Side-chain requirements of a nanobody against a HEPN domain protein

The target is a HEPN domain-containing protein from Bacillales.

Target sequence: MVMLRKSEEKYESALDDFSKGRYDSCVSNLYYSAFQATTAYMIQQGVLANKHRQVRSFVNKELAKTGLITRESAKLYNRLMDQRSDADYDVQLFEEDEAEGLLTGTKKLLDEIHRLID

Starting nanobody, numbered sequentially along the chain: EVQLVESGGGLVQAGGSLRLSCAASGFTFSPRLMTWYRQAPGKEREWVAAIFSSGNIIYADSVKGRFTISRDNSKNTVYLQMNSLKPEDTAVYYCNVFVRSSSGRPETYWGQGTQVTVSS

All structures and outcomes described here come from a computational model and, however plausible, have not been verified by measurement.

The first step, F52P, alters a CDR2 phenylalanine of the binder that packs against target F18, E100, L103 and T104. Under F52P, predicted binding is far worse, and the starting design remains the current lead. No reliable complex emerges, probably because proline removes a broad aromatic surface and also constrains the backbone.

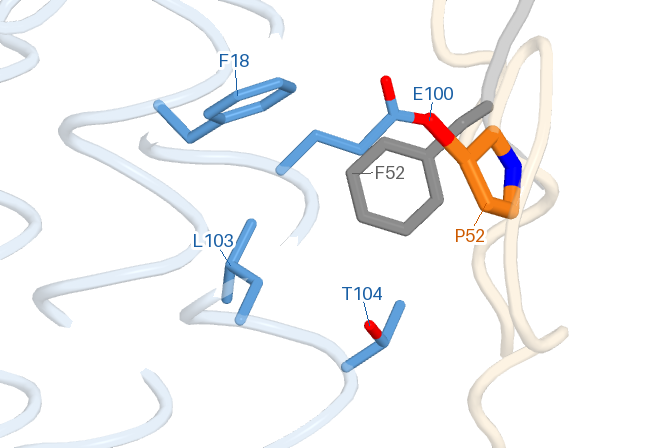
F52P beside target F18, E100, L103 and T104, with the old side chain gray, the new one orange and target residues blue. The close-ups each come from a single predicted structure, whose polar contacts are dashed; the text follows the consensus of the predictions, so the two can differ.

T108P replaces a CDR3 threonine that only grazes target K20. Against the current lead, it likely wins on binding, and it is carried forward. The proline makes no lasting contact itself, but binder P106 now packs against target K20 and binder K64 against target D111, while binder L33 loses target S19. The benefit seems indirect, perhaps a resettling of CDR3 once threonine is gone.

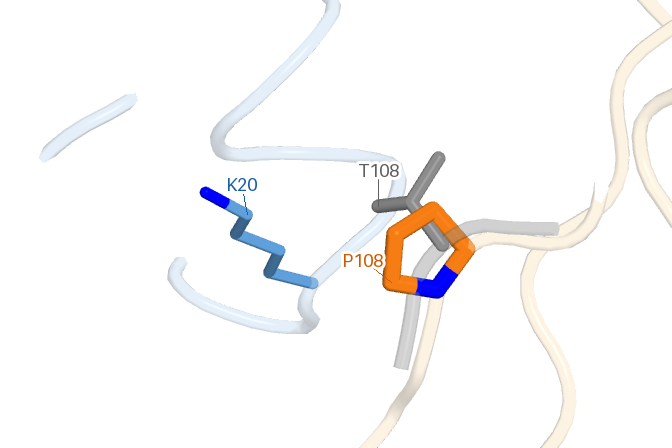
T108P with target K20.

F52N puts a small amide in place of the ring lying against target F18, E100 and L103. In this variant, modelled recognition of the target is far poorer. No convincing binding mode is found, which suggests that a short polar group cannot cover the hydrophobic surface of F18 and L103.

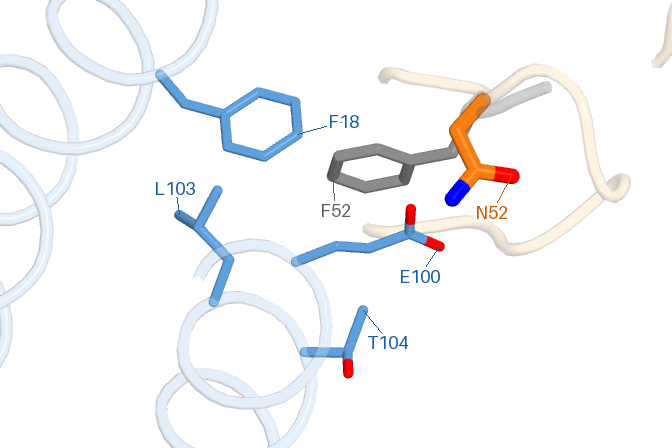
F52N overlaid on the earlier design's pose, with target F18, E100, L103 and T104.

F52R exchanges the same ring, with the same neighbours, for arginine. After F52R, the predicted affinity is much lower. Although arginine could in principle pair with target E100, the model cannot place the binder with confidence, so that opportunity apparently does not repay the lost packing.

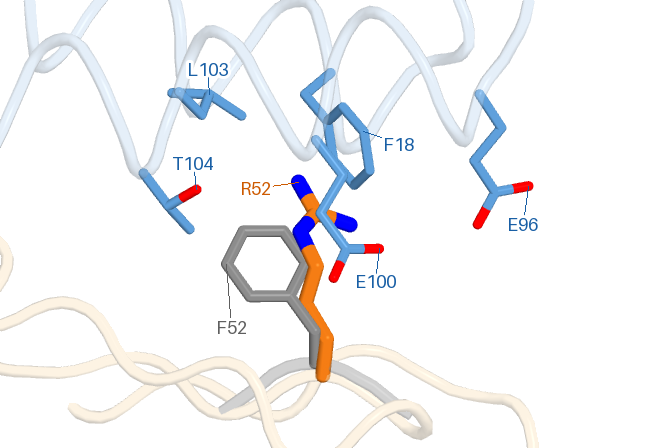
F52R overlaid on the earlier design's pose, with target F18, E96, E100, L103 and T104.

F98Y adds a hydroxyl to a CDR3 ring that rests on target S19 and K20. If tested, it should come out ahead, and it joins T108P in the current lead. Tyrosine keeps the same partners. Its hydroxyl may suit these polar surroundings, although no new hydrogen bond appears to account for the gain.

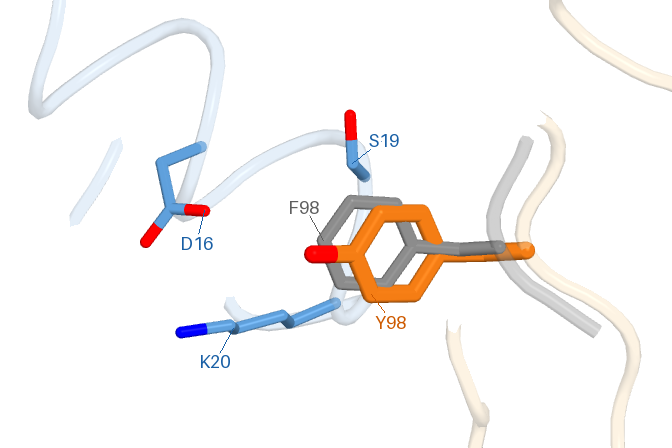
F98Y with target D16, S19 and K20.

P106G removes the CDR3 proline ring that packs against target K20. Modelled in the complex, this variant is seemingly a weaker binder and is set aside. Glycine scarcely reaches K20, and the loop probably loses both a surface for the lysine's hydrocarbon stem and some rigidity.

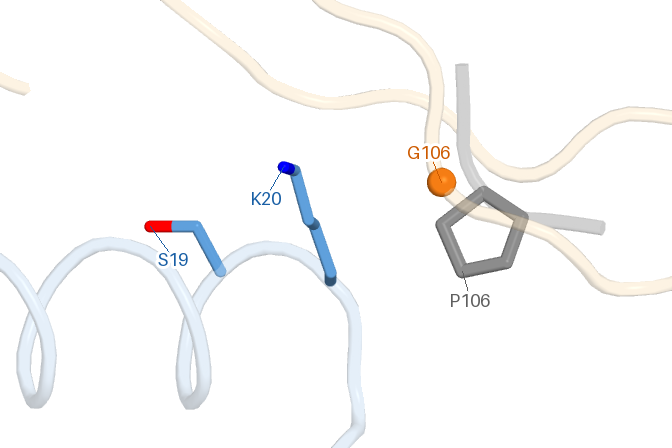
P106G with target S19 and K20.

F52R is next applied to the updated lead, in which the phenylalanine contacts target F18, E100, L103 and T104. Under this mutation, computed binding is far worse. Again there is no dependable complex, so the tyrosine gained in CDR3 does not appear to compensate for losing this ring.

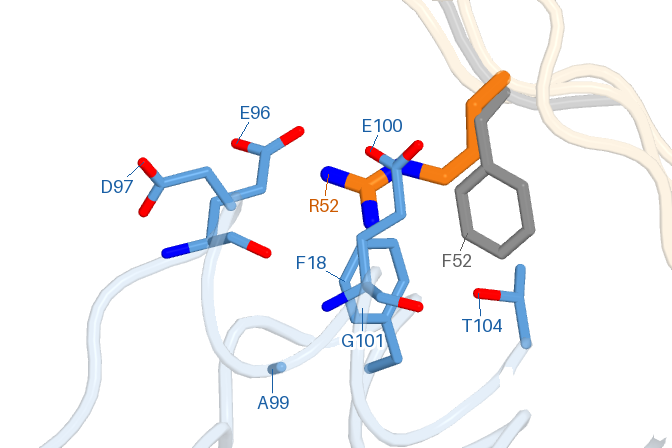
F52R overlaid on the earlier design's pose, with nearby target residues including F18, E96, E100 and T104.

Y59L changes a CDR2 tyrosine that makes only glancing contact with target K107. Against the current lead, it likely loses on binding. Leucine brushes K107 just as lightly, so the contacts do not explain the loss; the tyrosine may instead support the nanobody's own structure.

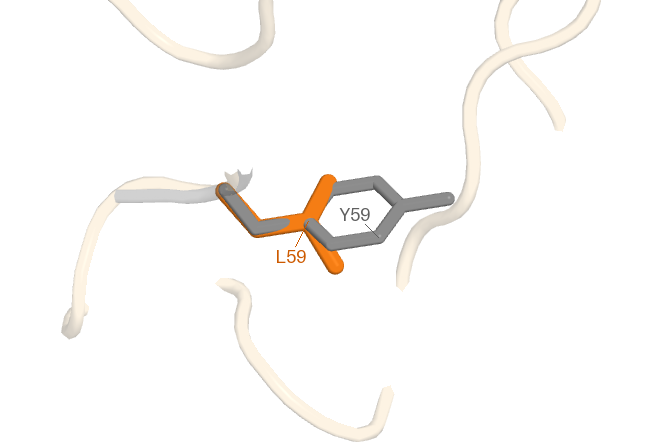
Y59L, with no target residue close enough to be drawn.

S54A removes a CDR2 hydroxyl that hydrogen-bonds to target E100. In the S54A variant, predicted recognition is essentially intact, and the lead keeps its serine. Alanine has little contact with E100, but binder R32 in CDR1 now packs against target E96 and forms salt bridges to both E96 and E100. Either the hydrogen bond contributes little or the arginine makes up for it.

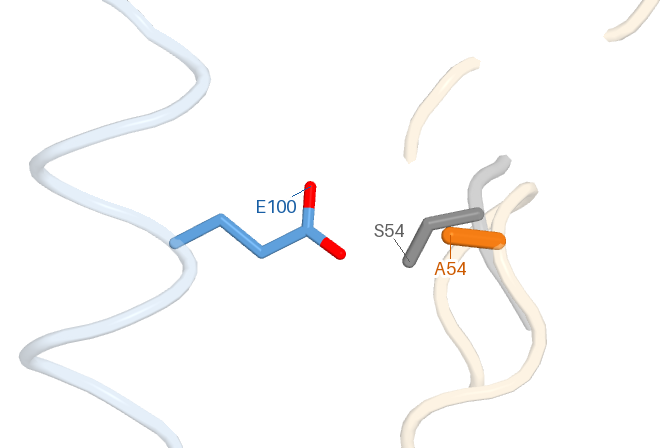
S54A with target E100.

N56D gives a negative charge to a CDR2 residue that hydrogen-bonds to target E100 and packs against target T104. After N56D, the expected affinity is much lower, and the model settles on no trustworthy arrangement. Since the two side chains are nearly the same shape, the likely cause is chemical: a hydrogen-bond donor becomes a carboxylate that repels E100.

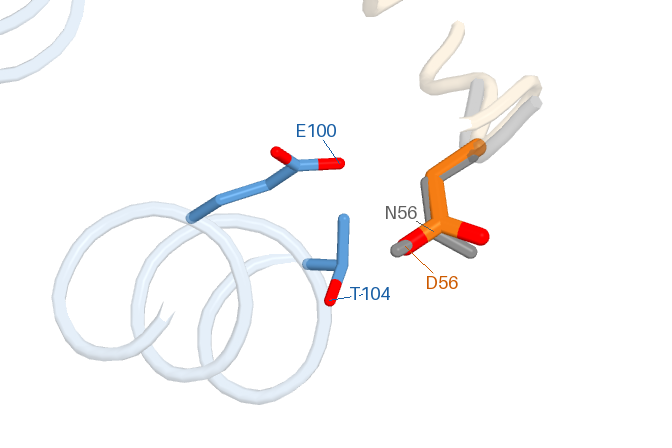
N56D with target E100 and T104.

F52K substitutes lysine for the ring seated on target F18, E100, L103 and T104. If tested, it should fall far behind the current lead. As with arginine, no credible complex results, presumably because a flexible, charged chain is a poor substitute for a flat nonpolar face.

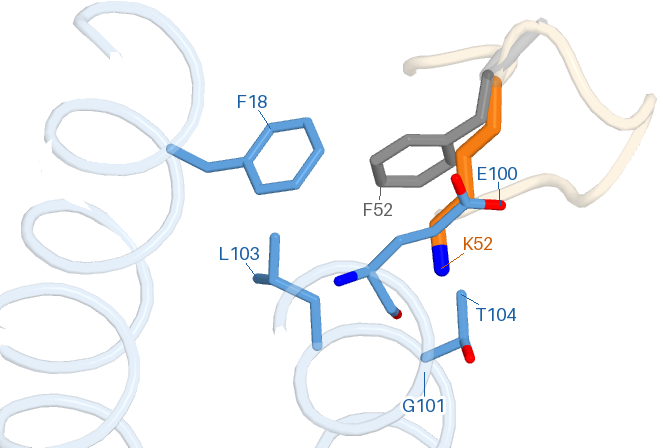
F52K overlaid on the earlier design's pose, with target F18, E100, G101, L103 and T104.

I58F enlarges a CDR2 side chain that nestles among target Y11, L15, T104 and K107. This variant is seemingly a far weaker binder in the model. Its placement on the target becomes uncertain, which suggests that the space accepts an aliphatic group but is too tight for a rigid ring.

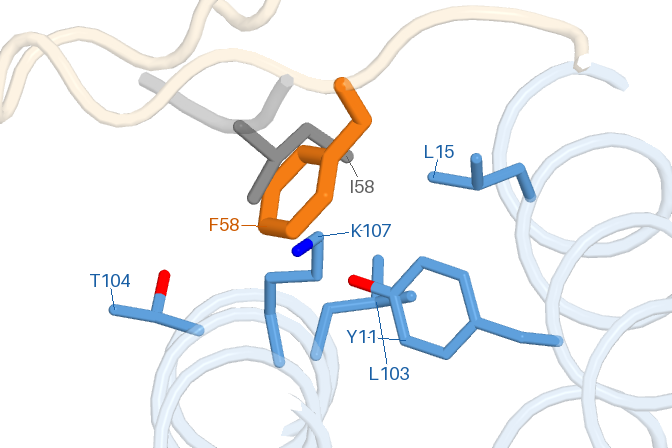
I58F with target Y11, L15, L103, T104 and K107.

R100Y replaces a CDR3 arginine that lightly touches target G21 and Y23. Under R100Y, predicted binding is largely unaffected, and the lead is unchanged. Tyrosine is equally marginal to both residues, so neither charge nor aromaticity seems to matter much at this edge of the interface.

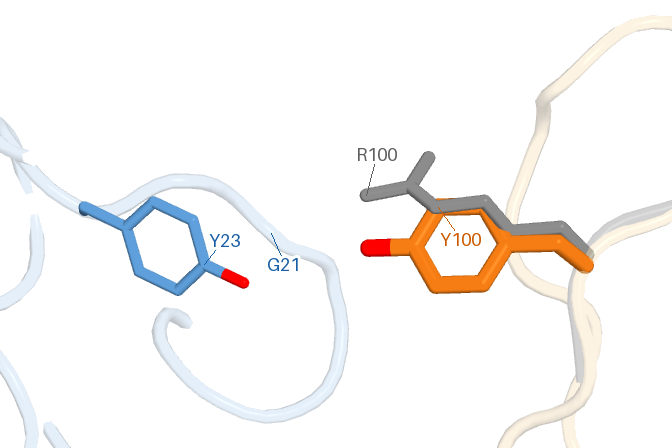
R100Y with target G21 and Y23.

S53N alters a CDR2 serine that has no persistent contact with the target. Against the current lead, it likely wins on binding, and it is retained alongside T108P and F98Y. Asparagine also stays clear of the target, but binder R32 now packs against target E96. The mutation may act by adjusting the neighbouring loops, though this is only an inference.

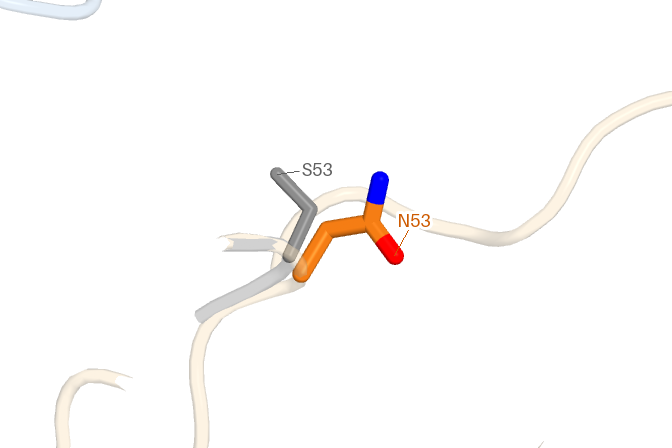
S53N, with no target residue near enough to be shown.

F52I keeps a hydrophobic residue against target F18, E100, L103 and T104 but removes the ring. In this variant, modelled recognition is far poorer, with no well-defined complex. Hydrophobicity alone therefore seems insufficient. Taken with the proline, asparagine, arginine and lysine variants, the result points to a need for phenylalanine's size and flat shape.

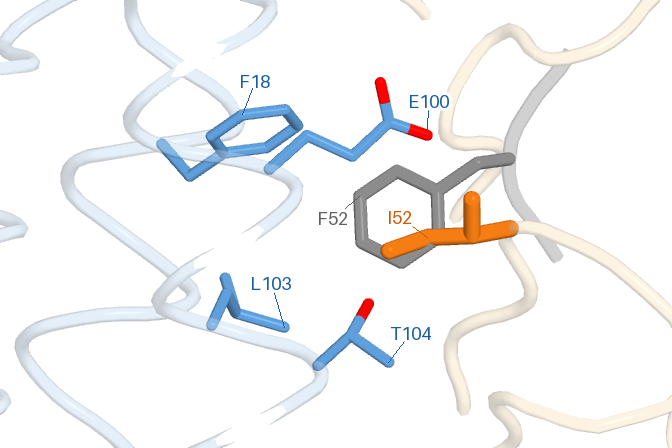
F52I with target F18, E100, L103 and T104.

I58L moves the branch point of the side chain lying among target Y11, L15, T104 and K107. After I58L, the predicted affinity is about the same, and isoleucine stays. Leucine keeps T104 and K107 but gives up Y11 and L15, while binder F52 loses target L103. The site appears to tolerate a repacked side chain of equal volume, unlike the bulkier phenylalanine.

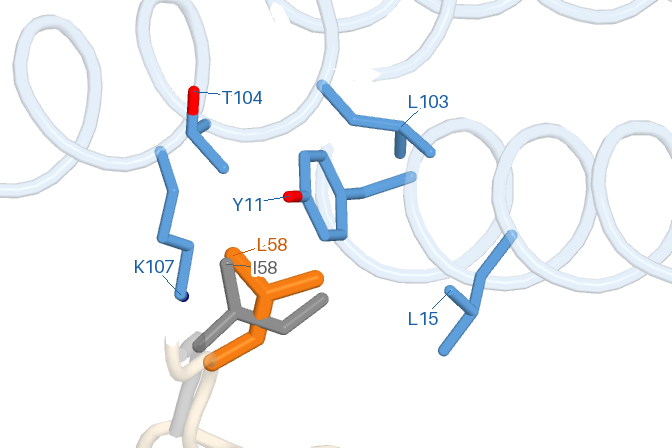
I58L with target Y11, L15, L103, T104 and K107.

P108S replaces the CDR3 proline introduced earlier, which has no sustained target contact. If tested, it should come out level with the current lead, which keeps proline. Serine grazes target K20, and binder R32 gains packing against target S19, G21 and Y23, while binder N56 and K64 lose their packing on target T104 and D111, respectively. Because serine does about as well, the earlier gain may owe more to removing threonine than to proline's rigidity.

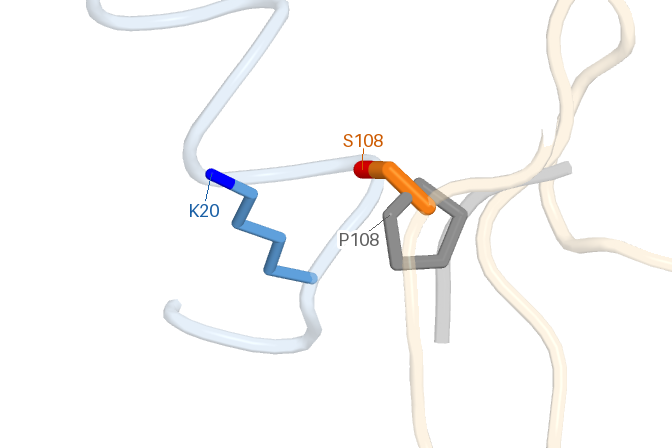
P108S with target K20.

Y98H places a smaller, more polar ring where the binder's tyrosine rests on target S19 and K20. As modelled, this variant is seemingly a weaker binder and is not adopted. Histidine keeps S19 but loses K20. The six-membered rings of phenylalanine and tyrosine both reach the lysine, so ring size probably matters here.

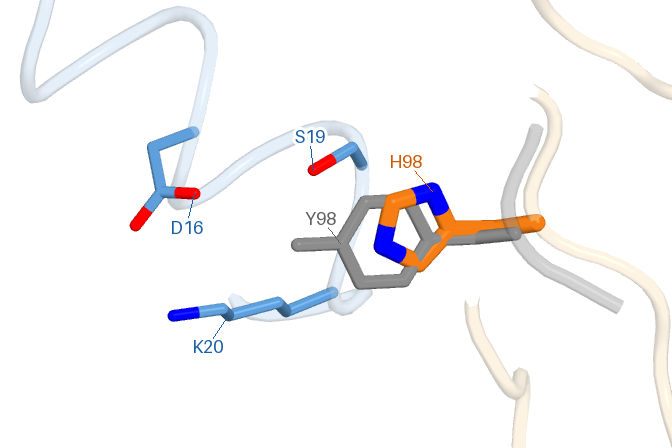
Y98H with target D16, S19 and K20.

The best design overall combines S53N, F98Y and T108P. It is predicted to bind far better than the starting nanobody, and its interface is modelled with confidence.

Final sequence: EVQLVESGGGLVQAGGSLRLSCAASGFTFSPRLMTWYRQAPGKEREWVAAIFNSGNIIYADSVKGRFTISRDNSKNTVYLQMNSLKPEDTAVYYCNVYVRSSSGRPEPYWGQGTQVTVSS

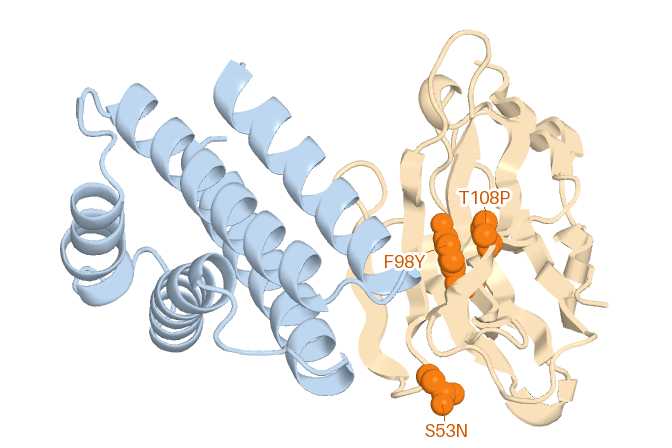
The final complex, with the target pale blue, the binder pale orange and side chains that differ from the start as orange spheres.

The predictions favor a binder that covers the target's helical face with well-fitted nonpolar groups. Binder position 52 appears to need its phenylalanine against target F18, E100, L103 and T104, and position 58 a medium-sized aliphatic residue, isoleucine or leucine, beside target T104 and K107. At target S19 and K20, the preferred arrangement is tyrosine at binder position 98, with proline at 106 also packing on the lysine. Target E100 is well served by the neutral donor N56, whereas the hydrogen bond from binder S54 seems dispensable.

Other binder contacts are present in the final model but were never tested by mutation. W47 packs against target Y11, E12, L15 and K107, and L33 against target F18. R32 pairs with target E96 and hydrogen-bonds to the backbone of target F18 and S19. K64 pairs with target D111, while D61 pairs with target K107 and hydrogen-bonds to target H114, despite lying near the target's like-charged E8 and D111.

Away from direct contact, the predictions favor asparagine at binder position 53, tyrosine over leucine at 59, and proline or probably serine over threonine at 108. They argue against losing the ring at 52, placing a negative charge at 56, crowding 58 with an aromatic residue, or shrinking the side chains at 98 and 106 that meet target K20.